# Fitting a nanobody to a DUF86 domain-containing protein

How does a binder grip a surface where nonpolar side chains lie among charged ones? Covering the nonpolar groups is favorable, but a charge stripped of water needs a polar partner. A largely helical site on a DUF86 domain-containing protein from Chloroflexota poses this problem for a nanobody.

Target sequence: MSRDLQMFLDNMRDGCHKIIRYTQGMSRQEFFSNALVYDATLRNIEIIGEAAKHIPDSIHTQLPKIEWRKIVGLRDVVIHAYFGLDDNIIWDVVKNKIPEPLTQIEEIGNINDSSKQ

Starting nanobody: QVQLVESGGGSVQAGGSLRLSCAASGNTDSIKTMGWFRQGPGKEREGVASILLVLDTTYYTDSVKGRFTISQDNAKNTIYLQMNSLKPEDTAMYFCAGHRRSNTLEYNEEDADYWGRGTQVTVSS

In silico complex, binder last:
């Protein structure tokens, strides 16, 4: 795996981890009432989406449970929100779009680490 | 430059089902969100359901939750509205709408950039 590819996968993994950590235990109302968590979450959604744009199709076939088209689209949804972003969209991303990519990337990382040579 | 064409309307008895389709053509890359509005007799046009095309995130007005399902076929530039458990109150002209913005799903009619001509749905008791 190239160094650049590993960097993009690390960015996706770390971004997903941050979002889950920031929002863990929060209700929907608590999340939208916390501007610091909200803004940090949007930033990491942008990072995840940008990193995903650089992941080649060969990796997509190794990680088919990741909805790559949707993940790649996350940056454009966040950065082009002229009048703000619909709460339903952000909440859907946090609850339904972030957990599966993290699980899948960590599974491939765990396999590589456990190989030990 | 964008055309939206609805189909699938008709008459059905209460409890029945219909499936509406809306095909988009022309400069469809400009459309980020699509959805359905309806206007019943003597009523103002109201939003029914919408979908953010890039993420498949959906929104429904409360009166149709659990009965209606919006979906898309990306390859055909088409959205669908599956309407189950239809009630006489669902009788309306149903309009397909498209929006160039991706930042909201709960649109007022003033927010739509593109409109179809509408298809009539009539639910008899």

Structures and changes in binding alike come from computer prediction, not laboratory measurement. Numbering is sequential along each chain.

The nanobody initially uses two loops. CDR2 lies against target R69, K70, L74, V77, I89 and D92, while CDR3 meets target G84, D86 and I89. Each step alters the working design, the best so far, and edits are kept only if predicted binding improves.

## Step 1: T33S and T57I

Binder T33, in CDR1, makes no steady contact; T57, in CDR2, rests against target I89 and D92 and hydrogen-bonds to the latter. Predicted binding moves downward. The variant cannot be placed reliably. Isoleucine lacks the bonding hydroxyl, but its effect cannot be separated from that of T33S.

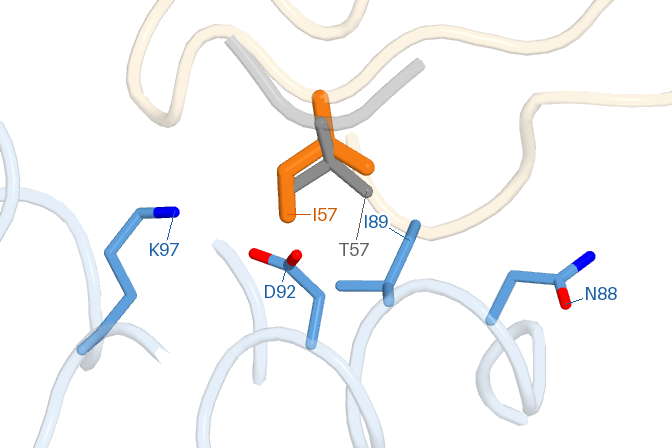
T57I beside target I89 and D92, with the old side chain gray, the new one orange and target residues blue. Throughout, dashed lines are the polar contacts of just the one model drawn; the description keeps to bonds found in a majority of the models.

## Step 2: D56F and T57P

In CDR2, D56 forms a salt bridge with target K70, and T57 bonds to target D92. These edits are expected to reduce affinity. No dependable complex emerges. Phenylalanine cannot pair charges, and proline may distort the loop.

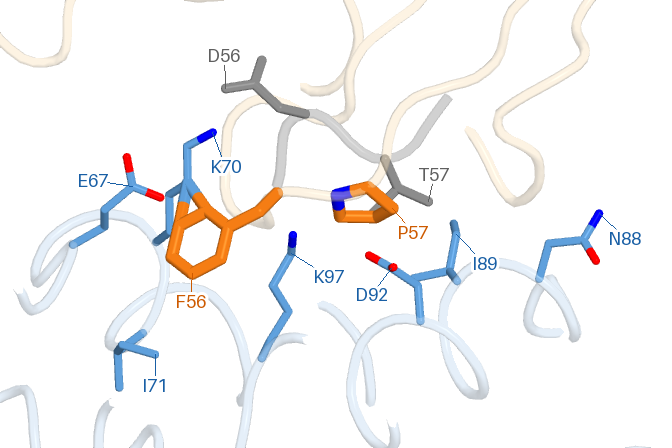
D56F and T57P near target K70, I89 and D92.

## Step 3: L55Q and N103S

CDR2's L55 nestles against target K70, L74 and V77; CDR3's N103 hydrogen-bonds to the target backbone at G84 and D86. The modelled variant engages less tightly than the working design. Its contacts are uncertain. Glutamine may suit the nonpolar patch poorly, and serine may fall short of target G84.

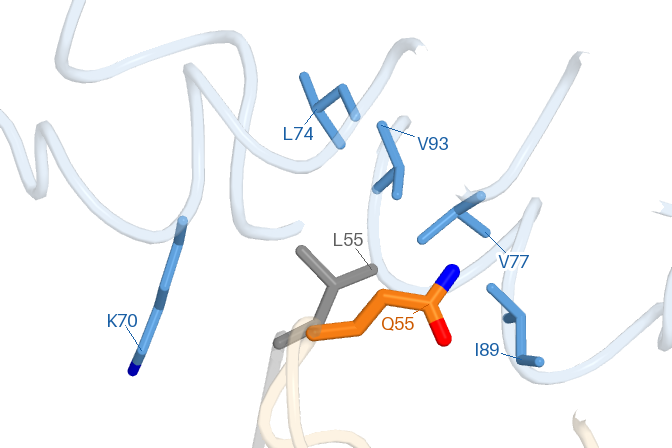
L55Q overlaid on the earlier pose, near target K70, L74 and V77.

## Step 4: L55E and T57E

Binder L55 covers target L74 and V77, while binder T57 meets target D92. Predicted affinity worsens. The binding geometry is unresolved, but one carboxylate would plausibly face nonpolar groups and the other a like charge.

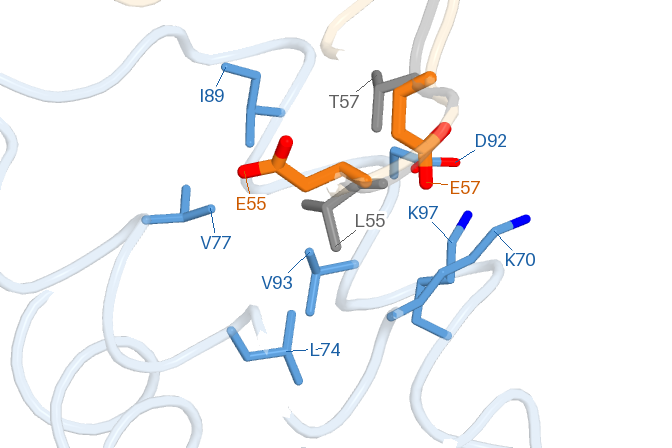
L55E and T57E overlaid on the earlier pose, near target L74, V77 and D92.

## Step 5: T57I and T58I

Binder T57 touches target I89 and D92; its neighbor T58 has no lasting contact. The target is predicted to find this variant a looser partner. No clear placement results. Removing adjacent hydroxyls might unsettle CDR2, though neither edit can be blamed alone.

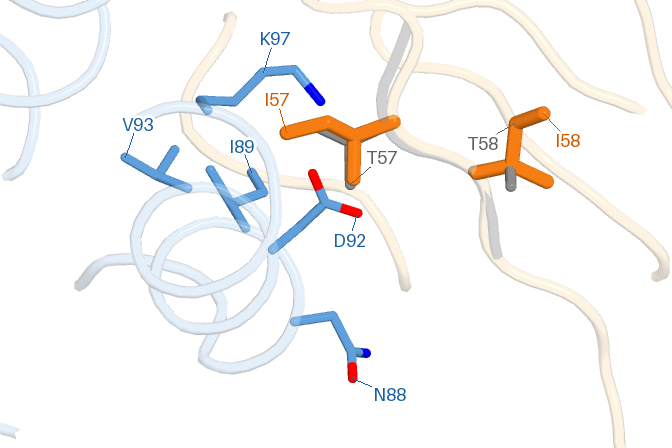
T57I and T58I near target I89, D92 and K97.

## Step 6: R101L and N103S

In CDR3, R101 has no consistent partner, whereas N103 bonds to the target backbone. The computed outcome is negative for binding. New contacts cannot be assigned. Shortening N103 is again a possible cause, as is an indirect effect of losing arginine.

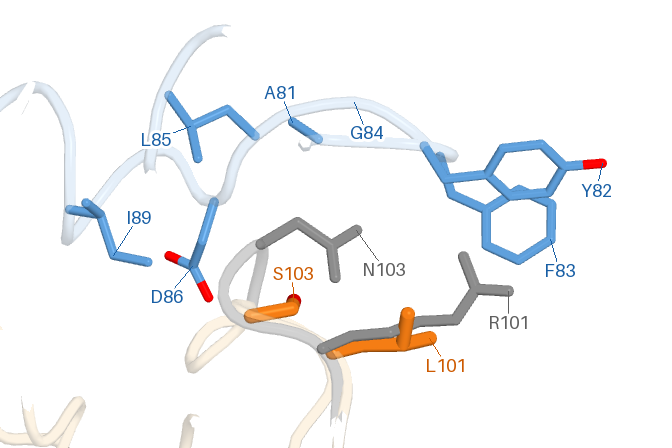
R101L and N103S overlaid on the earlier pose, near target G84 and D86.

## Step 7: L55Q and S102Y

Binder L55 occupies the nonpolar patch, and CDR3's S102 grazes target V77, L85 and I89. Modelled binding falls relative to the working design. With no trustworthy arrangement, the reasons are conjectural: glutamine adds polarity to the patch, and tyrosine may crowd the interface.

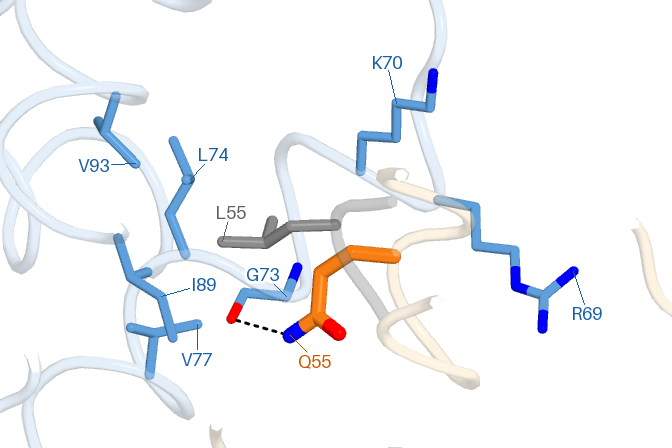
L55Q beside target K70, L74 and V77.

## Step 8: L53R and N103T

CDR2's L53 makes a backbone hydrogen bond to target R69; binder N103 bonds to target G84 and D86. Incorporating both edits is predicted to lower affinity. The pose is uncertain. Arginine may repel target R69, while threonine lacks asparagine's amide.

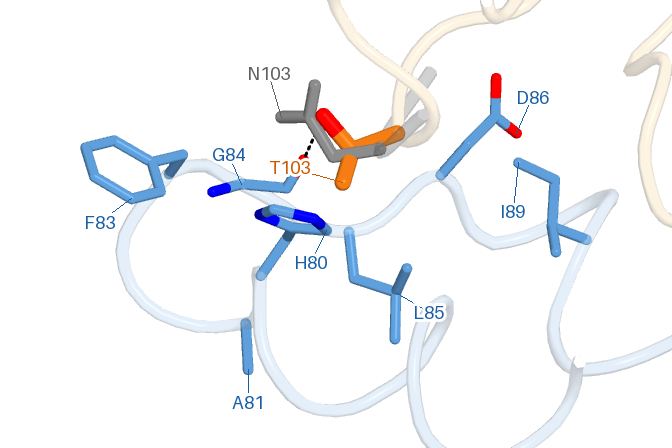
N103T beside target G84, L85 and D86.

## Step 9: N103L and L105I

Binder N103 bonds to the target backbone. Nearby in CDR3, L105 leans on target I89 and makes a backbone hydrogen bond to target D86. The edited binder is expected to hold less tightly. It has no reliable placement. Leucine removes a polar amide, and isoleucine's branch near the backbone may fit poorly.

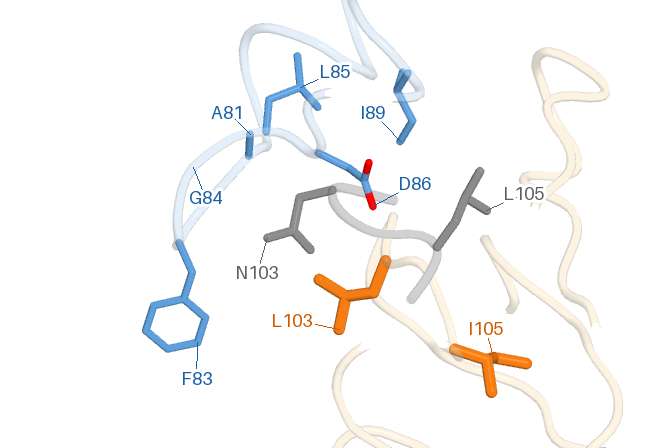
N103L and L105I overlaid on the earlier pose, near target G84, D86 and I89.

## Step 10: V54W and S102V

CDR2's V54 bonds through its backbone to target R69, and binder S102 brushes target V77, L85 and I89. Computed affinity declines. The contacts are undetermined, but both replacements add bulk, so crowding is plausible.

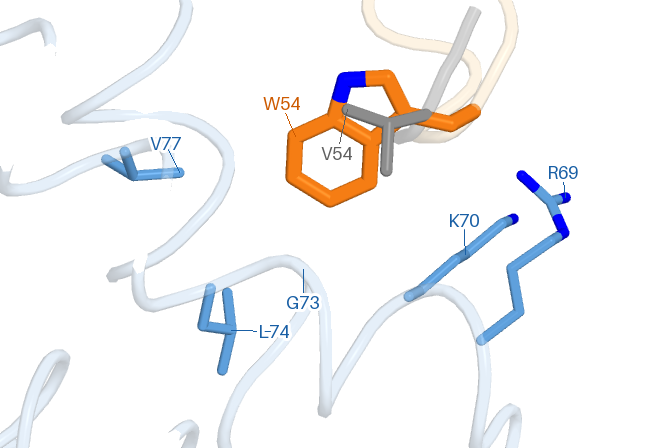
V54W beside target R69, K70 and G73.

## Step 11: L55M and L105H

These binder leucines cover nonpolar target groups, including L74 and I89 respectively. The predicted result is a looser partner. No convincing complex forms. Flexible methionine may match the patch less well, or polar histidine may cover target I89 poorly.

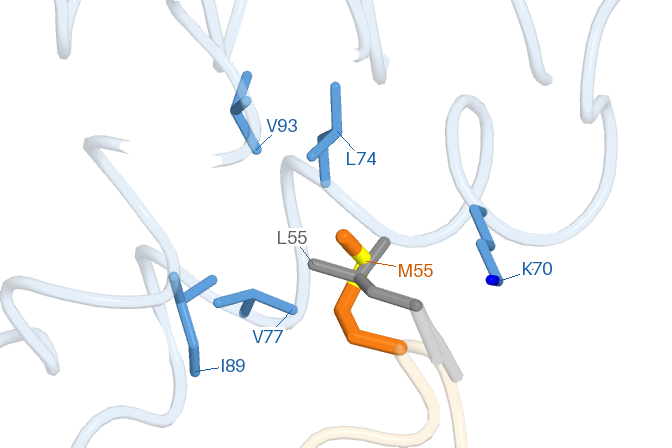
L55M beside target K70, L74 and V77.

## Step 12: L53R and L105Y

Binder L53 bonds to target R69, and binder L105 contacts target D86 and I89. The calculation comes out against this pair. Its orientation remains doubtful. Charge repulsion or an oversized aromatic ring could be responsible.

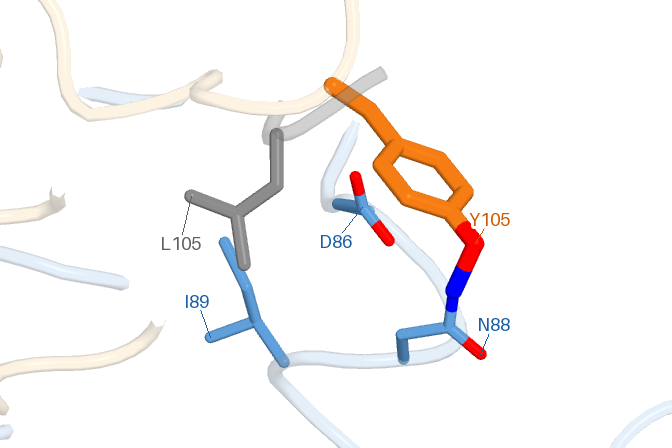
L105Y beside target D86, N88 and I89.

## Step 13: L105R and E106D

Binder L105 covers target I89, while its CDR3 neighbor E106 only skims target D86. Predicted binding shifts downward. The new interface is undefined. Arginine puts charge at a nonpolar contact, and aspartate keeps an acid near target D86; both may be unfavorable.

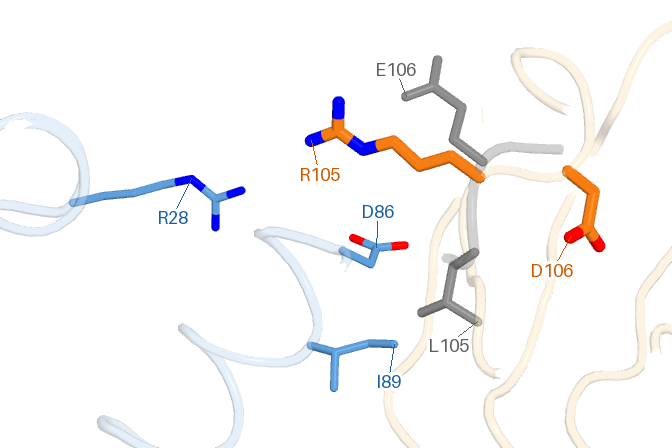
L105R and E106D near target R28, D86 and I89.

## Step 14: T57I and E106I

Binder T57 contacts target I89 and hydrogen-bonds to target D92; binder E106 scarcely reaches target D86. These edits are predicted to boost affinity greatly, and both enter the working design.

Binder I57 still lies against target I89 and D92, without the hydrogen bond. Binder I106 makes no steady contact, but its unedited neighbor Y107 now rests on target D86 and hydrogen-bonds to target D86 and N88. Removing an acid may relieve repulsion and let CDR3 settle. Since T57I also appears in two losing pairs, E106I is the likelier driver, although neither is tested alone.

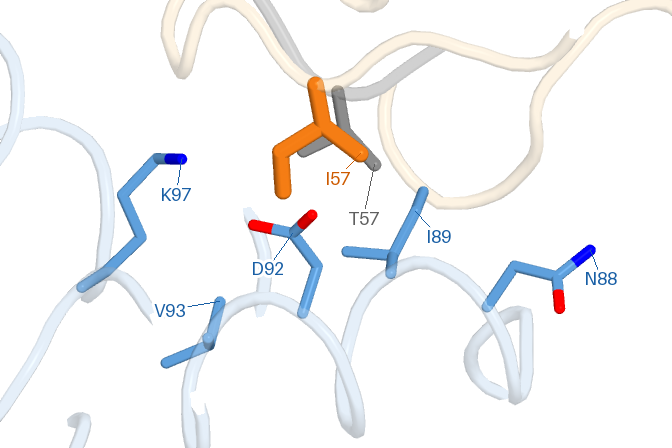
T57I beside target I89, D92 and K97.

## Step 15: S102G and T104R

In the updated CDR3, S102 lightly touches target D76, V77, H80 and I89, while T104 sits against target D86 and hydrogen-bonds to it. The modelled variant engages more tightly than the working design, so both edits are kept.

Binder G102 just grazes target V77, and binder R104 brushes target D86 and I89. Binder N103 now rests on target V77 but loses its bonds to target G84 and D86; the salt bridge from binder D56 to target K70 also disappears. These contacts do not readily explain the gain. Glycine may let the loop relax, or arginine may complement nearby negative charge.

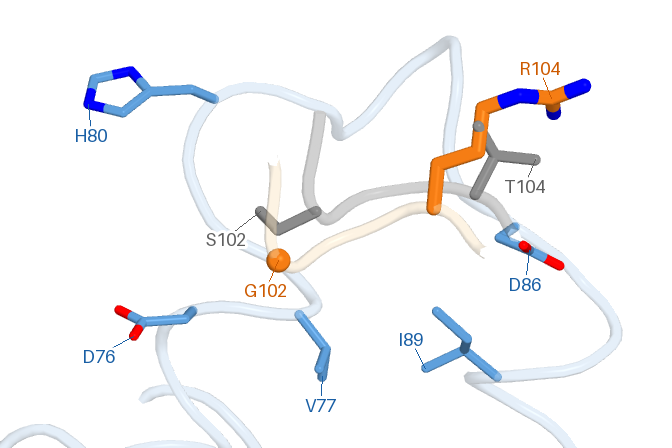
S102G and T104R near target V77, D86 and I89.

## The design with T57I, S102G, T104R and E106I

The best design overall carries these four edits. Its interface is modelled with confidence, and its predicted binding is far better than the starting nanobody's.

Final sequence: QVQLVESGGGSVQAGGSLRLSCAASGNTDSIKTMGWFRQGPGKEREGVASILLVLDITYYTDSVKGRFTISQDNAKNTIYLQMNSLKPEDTAMYFCAGHRRGNRLIYNEEDADYWGRGTQVTVSS

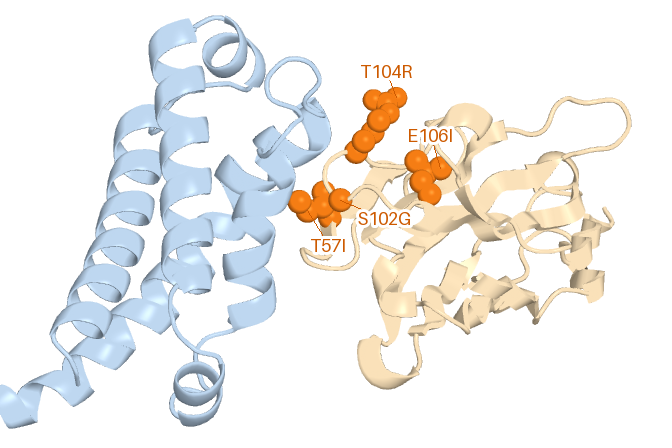
The final complex, with the target pale blue, the binder pale orange and the changed side chains as orange spheres.

The predictions favor aliphatic side chains across the interface. In CDR2, L52 meets target I89, V54 meets target R69 and G73, L55 covers target K70 and L74, and I57 lies against target I89, D92 and K97. In CDR3, N103 touches target V77, L105 covers target I89 and bonds to target D86, and Y107 supplies hydrogen bonds to target D86 and N88.

Around these contacts, the predictions favor a binder with glycine at 102 paired with arginine at 104, and a nonpolar residue replacing the acid at 106. They disfavor variants that put polar groups at 55, add bulk at 54 or 102, place arginine at 53, put glutamate or proline at 57, or replace N103 or L105. Because every edit comes in a pair, these preferences remain inferences about the individual positions.